# A nanobody on the helices of a TraR/DksA regulator

The surface this binder covers is mostly helical, with leucines set among charged side chains. It belongs to a transcriptional regulator of the TraR/DksA family, and the binder is a nanobody.

Target sequence: MNDRKAELETLRADLKARLSRFEAHQHREGGALDKDFEEQATQTQNDEVVDSLETETRTELAQIERALERINNGVGDECETCGEAIDPRRLQVLPYTTLCVDCAED

Starting binder: QVQLQESGGGLVQAGGSLRLSCAVSGIPISRYWMYWYRQAPGKQRELVAIILVLGSTYYADSAKGRFTISRDNTKNTVYLQMDNLKPEDTAVYYCNAQTASEDYWGQGTQVTVSS

The predicted pose of the binder on its target:
């Protein structure tokens, strides 16, 4: 049995670390210690990519925080739309979900 | 032993479609940001598409509207559906898996689009 809360906390920590790197890039701090990539993407086109990734990362982090909040409040296994129990197997595969399969497909 | 193995490349006529696969072993892709990159002869490697941990996607401008990244966490496999292919899409396509601290690459699969 996976510990769903611990898994979400690991994902949260990873996404927060990525956000810190995106915020540093916003200040155009030129990666003084990131030159060890020969196959990295071109630096000049990365500003638009980084801005889009930062937005998507904040969205995903918010979903993880919402799932953790619901777990801490004792409702982490209930669909937030319809109130039905979320299948435990779904929670194992998608620990961040707050929706049952029927509501997620809508 | 982490392995990323791309497949599905080949020769296709302009306007055609290909579906690339990246079969992953040794890590669960559900915890990784999964990337497709490509590199054409004489050019720098460029980003094509990303699927984030919770399934949000991002596409480079050259891929928007034509390419679709997806994944199947139960098969531990990432896909790139490429439609309306152009000769400019000719490249070696690479799968890449990252966390904040980890970075794994596949060997690449050749895609050649003839006019």

All structures and outcomes here are computed predictions, untested by experiment. Numbering runs sequentially along each chain and follows no antibody scheme. Each trial alters the best design so far, called the parent, and is compared with it.

## The CDR loops across the helical face

Trial 1 combines W33D in CDR1 with V53Y in CDR2. The binder's W33 lies against target L15, R18, F22, L53 and T57, while its V53 touches target L11 and hydrogen-bonds through its backbone to E60. Carrying both replacements, the binder is predicted to attach far less firmly. The model cannot place it reliably. A charge among nonpolar residues or an oversized ring could be responsible, and the trial cannot separate them.

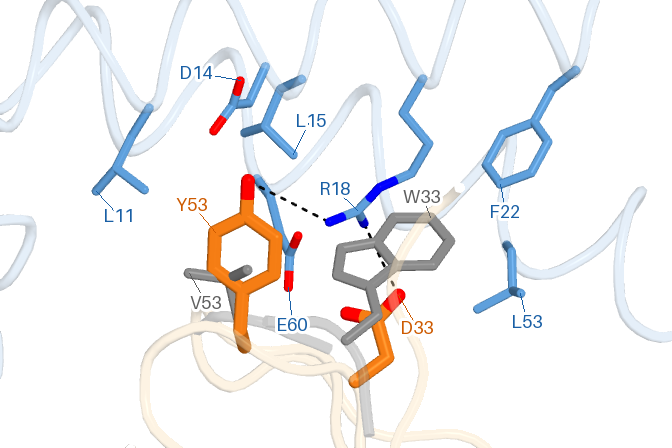
W33D and V53Y near target L11, L15, R18, L53 and E60, with old side chains gray, new ones orange and target residues blue. Throughout, dashed lines are the polar contacts of just the one model drawn; the discussion ignores those that don't recur across predictions.

Trial 2 makes Y35F in CDR1, where the tyrosine grazes target R18. For predicted binding, the replacement is inconsequential. The phenylalanine makes no lasting contact, and despite small shifts nearby, the hydroxyl seems dispensable.

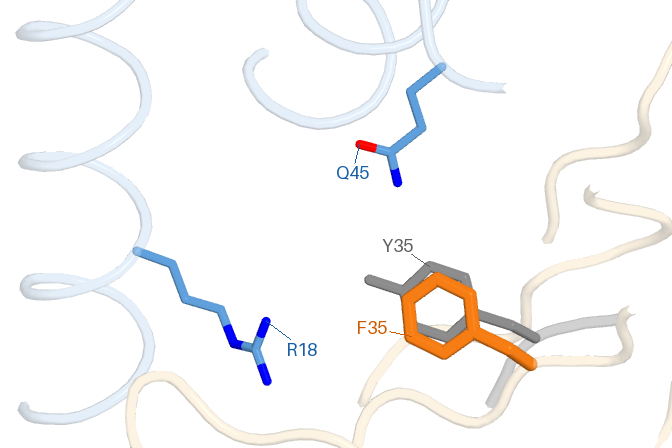
Y35F with target R18 and Q45.

Trial 3 makes I50L in CDR2, where the isoleucine rests on target L53. With it, the modelled binder appears to bind about as tightly. Leucine only brushes L53, so close packing here may matter little.

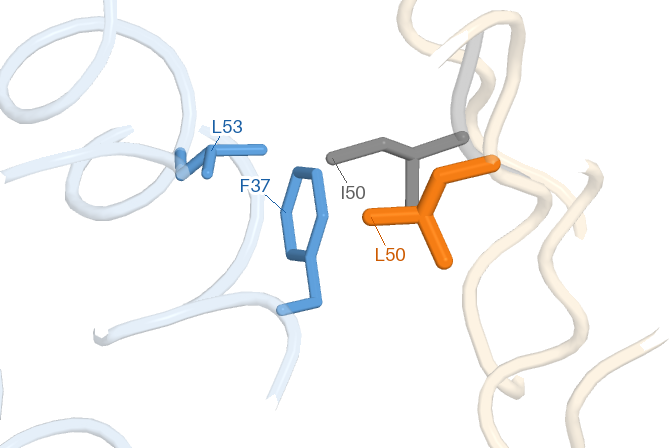
I50L with target F37 and L53.

Trial 4 makes A100L in CDR3, whose alanine forms backbone hydrogen bonds with target D14 and R21. The binder's predicted grip stays much as it was. Leucine lies against target A17, R18 and R21, but the hydrogen bonds disappear, as does the salt bridge from binder R31 to target E7. Gains and losses may cancel.

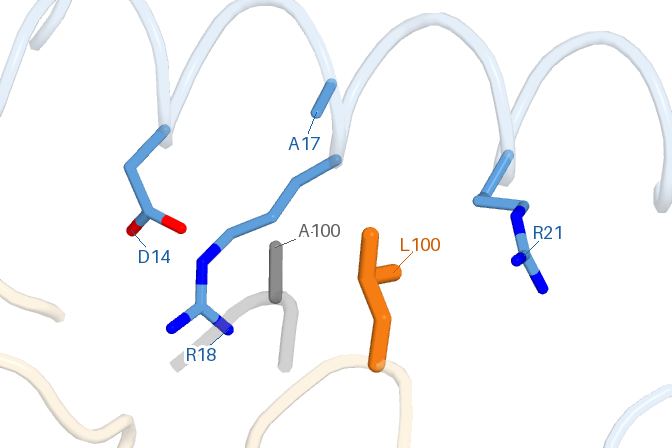
A100L with target D14, A17, R18 and R21.

Trial 5 makes W33F, changing the ring that spans target L15, R18, F22, L53 and T57. With it, the binder is predicted to hold the target more firmly. Phenylalanine keeps only L15 and R18, but binder V53 now reaches target L15 too. The smaller ring may let the neighboring loop settle closer. This design becomes the parent.

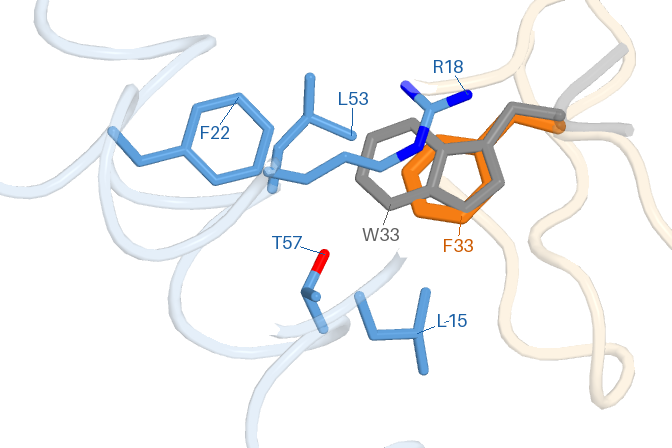
W33F with target L15, R18, F22, L53 and T57.

## CDR2 and its neighbors beside the glutamates

Trial 6 pairs S30R in CDR1 with S56R in CDR2. Binder S30 skims target L11, while S56 lies against target E56 and E60 and hydrogen-bonds to the latter. By the model's reckoning, the variant is a stronger binder than the parent. R30 forms a salt bridge with target E7. R56 forms one with target E56, touches T59 and keeps the backbone bond to E60. Positive charge plausibly suits these acidic sites, though this trial cannot divide the credit. Both replacements are kept.

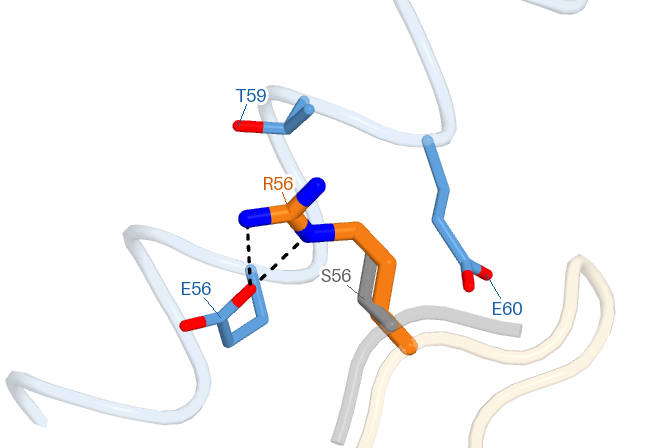
S56R with target E56, T59 and E60.

Trial 7 makes L52S in CDR2, where the leucine sits against target E56, T57 and E60. Carrying it, the binder is expected to attach much less firmly. No dependable bound arrangement emerges. Even glutamate has a nonpolar stem, and serine is probably too small and polar to cover this stretch of helix.

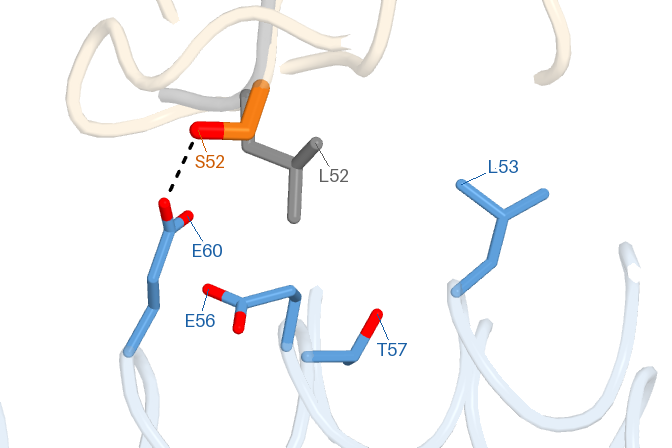
L52S with target L53, E56, T57 and E60.

Trial 8 makes Y58V in CDR2, where the tyrosine leans on target V49 and S52. For predicted binding, the replacement is beneficial. Valine meets target S52, L53 and E56, and binder F33 and L52 also close on target L53, although binder R31 loses its salt bridge. A compact side chain seems to let a nonpolar cluster form around that leucine. V58 joins the parent.

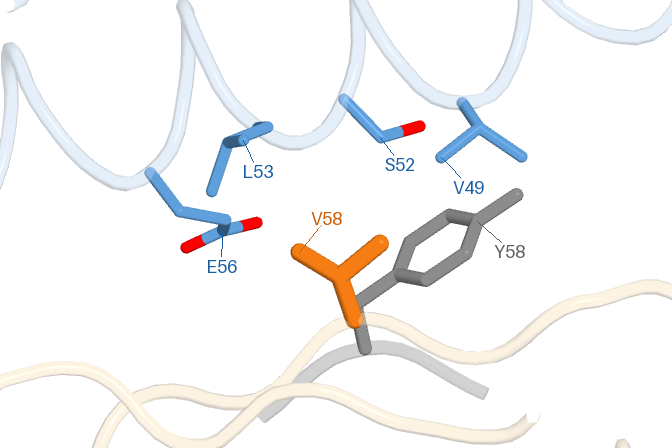
Y58V with target V49, S52, L53 and E56.

## CDR1 over the central patch

Trial 9 makes Y35R, at a tyrosine now in light contact with target R18 and L53. With it, the binder appears in the model to bind about as tightly. Arginine finds no regular partner, though binder L54 gains a backbone hydrogen bond to target Y96. Position 35 seems peripheral.

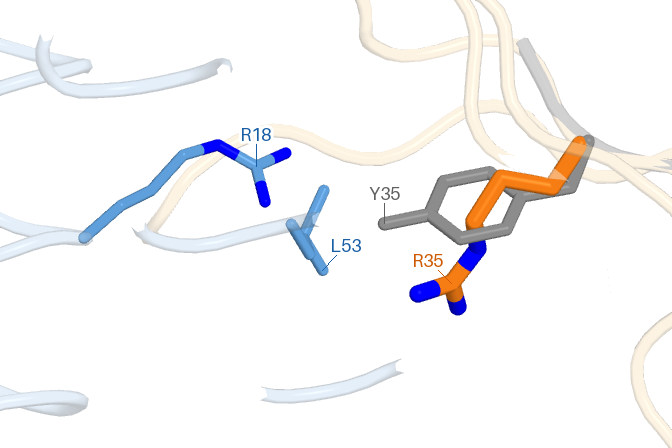
Y35R with target R18 and L53.

Trial 10 makes F33W, restoring tryptophan where phenylalanine touches target L15, R18 and L53. The binder's predicted grip is loosened. The larger ring reaches target F22 and T57 but leaves L15. Together with trial 5, this suggests that fit matters more here than breadth of contact.

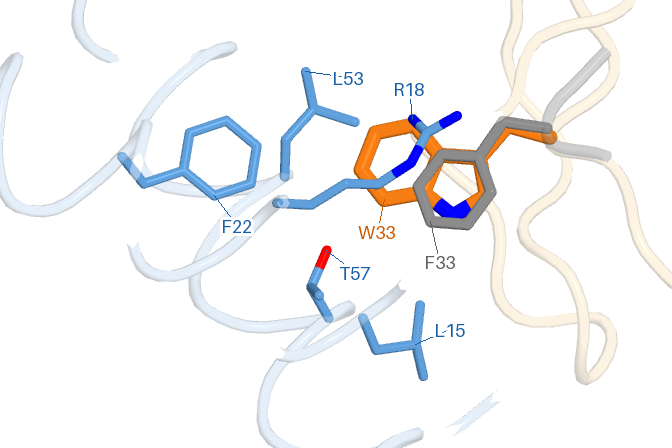
F33W with target L15, R18, F22, L53 and T57.

## Around the tip of CDR2

Trial 11 makes L54H. The leucine nestles among target E60, Q63, I64 and Y96, with its backbone hydrogen-bonded to E60. With histidine, the binder is predicted to hold the target far less firmly. The backbone bond survives, but contact with target I64 goes, and binder V53 leaves target L15. New contacts with target V93 and Y96 do not compensate. A polar ring probably suits this partly nonpolar site poorly.

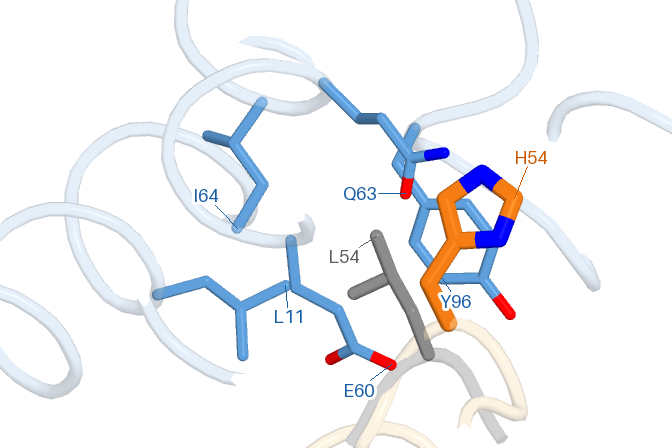
L54H with target L11, E60, Q63, I64 and Y96.

Trial 12 makes L54I in the same site. By the model's reckoning, this variant is about as good a binder as the parent. Isoleucine keeps all the leucine's partners, including target I64, which suggests that aliphatic character and size count for more than branching.

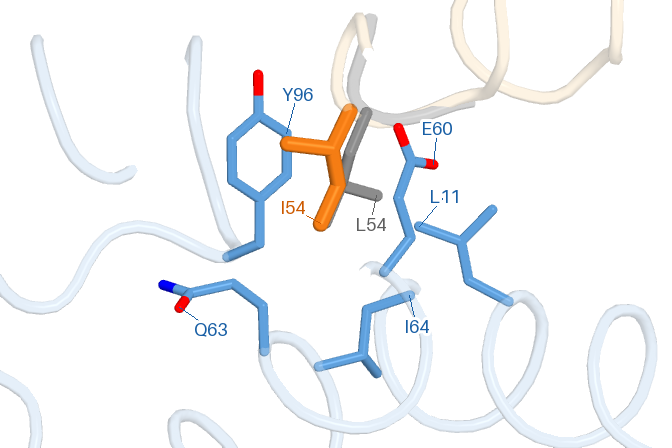
L54I with target L11, E60, Q63, I64 and Y96.

Trial 13 combines L52H with S101E in CDR3. Binder L52 covers target L53, E56, T57 and E60, while S101 has no regular partner. Carrying both, the binder is predicted to attach much less firmly. Histidine keeps the same neighbors and the glutamate finds none, while binder V58 loses target L53. These contacts hardly explain so large a drop. A polar residue at 52 may be costly, as in trial 7, but the added negative charge could also contribute.

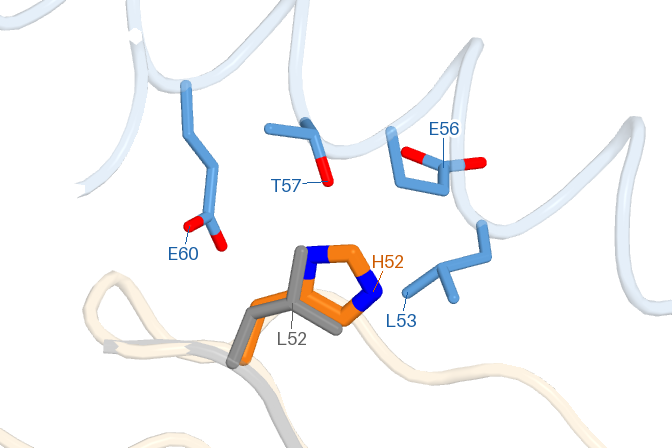
L52H with target L53, E56, T57 and E60.

Trial 14 combines R30K with L54Y. Binder R30 lies along target E7 in a salt bridge, and L54 touches target E60, Q63, I64 and Y96. For predicted binding, the pair is harmful. Lysine keeps the bridge but not the packing. Tyrosine trades target Q63 for L11, and binder V53 again leaves target L15. The ring may displace the loop, although neither replacement is tested alone.

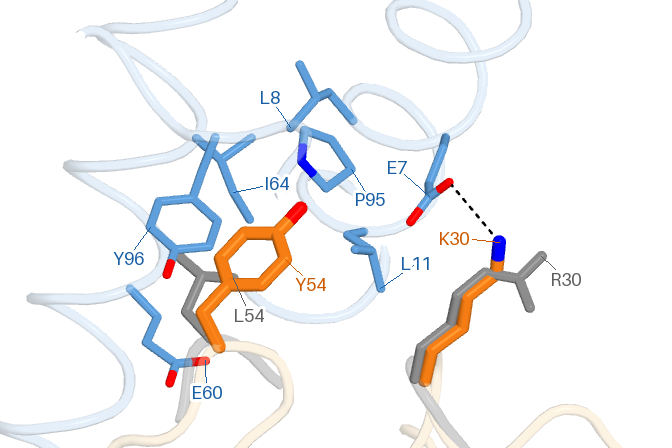
L54Y and R30K with target E7, L11, E60, I64 and Y96.

## The rim of the interface

Trial 15 makes I50V, shortening a side chain that rests on target L53. With it, the modelled binder appears to bind about as tightly. Valine makes only glancing contact, as leucine did, so this position seems to tolerate different aliphatic shapes.

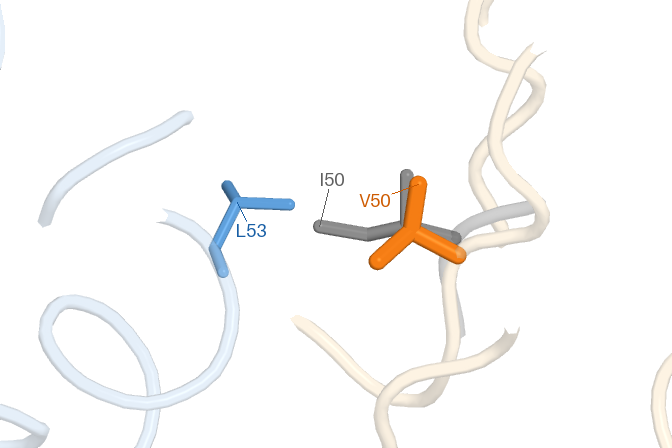
I50V with target L53.

Trial 16 makes R30A, replacing the arginine paired with target E7. The binder's predicted grip is essentially unchanged. Alanine loses the salt bridge and just skims target L11. An ion pair at the edge may gain little over leaving both charges in water.

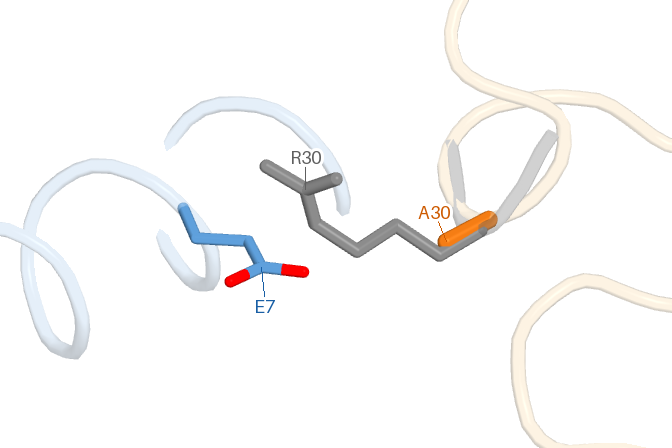
R30A with target E7.

Trial 17 makes R30S, returning the same E7 partner to its starting identity. With it, the binder is predicted to hold the target about as firmly. Serine likewise only skims target L11. Since R30 is dispensable in this parent, S56R is the likelier source of the gain in trial 6.

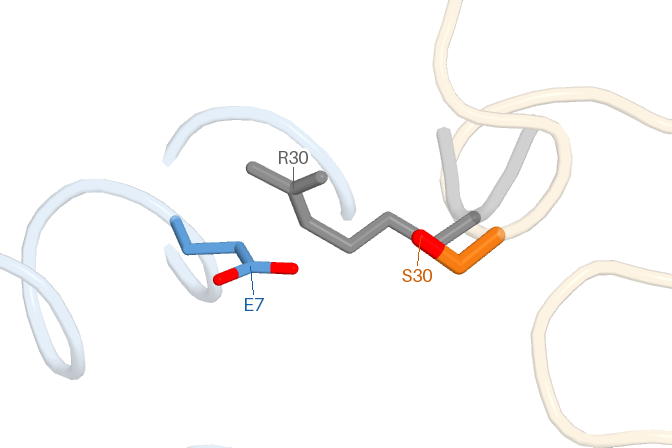
R30S with target E7.

Trial 18 makes T99S in CDR3, where the threonine lightly touches target D14 and R18. By the model's reckoning, the variant roughly equals the parent as a binder. Serine keeps both faint contacts, and binder R31 regains its bridge to target E7. The methyl group seems to add little.

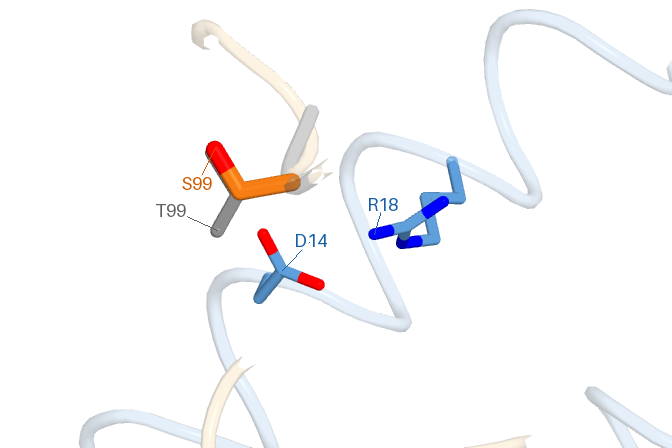
T99S with target D14 and R18.

## What the surface asks of a binder

The best design is the one from trial 8, carrying S30R, W33F, S56R and Y58V. Its interface is modelled with confidence, and it is predicted to bind far better than the starting nanobody.

Final binder: QVQLQESGGGLVQAGGSLRLSCAVSGIPIRRYFMYWYRQAPGKQRELVAIILVLGRTVYADSAKGRFTISRDNTKNTVYLQMDNLKPEDTAVYYCNAQTASEDYWGQGTQVTVSS

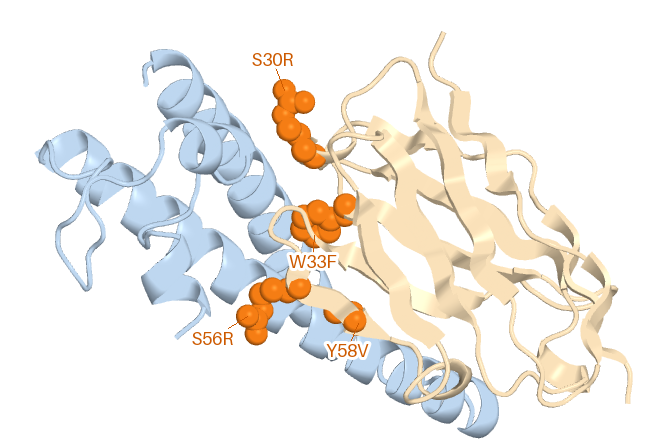
The final complex, with the target pale blue, the binder pale orange and side chains that differ from the start as orange spheres.

The predictions favor a closely fitted nonpolar center. Binder position 33 does best with phenylalanine against target L15, R18 and L53, while leucine at 52 and a compact valine at 58 complete the cluster around target L53. Position 54 calls for leucine or isoleucine beside target I64 and Y96.

Around this center, the favored design bonds the backbone of binder residues 53 to 56 to target E60 and pairs an arginine at 56 with target E56. The CDR3 backbone engages target D14, R18 and R21. Binder positions 30, 35, 50, 99 and 100 tolerate the single replacements tried, with no predicted gain.

The predictions argue against serine at 52, histidine at 54, and the bulkier tryptophan at 33 or tyrosine at 58. Aspartate at 33, histidine at 52 and tyrosine at 53 or 54 are also suspect, though each appears only alongside another replacement.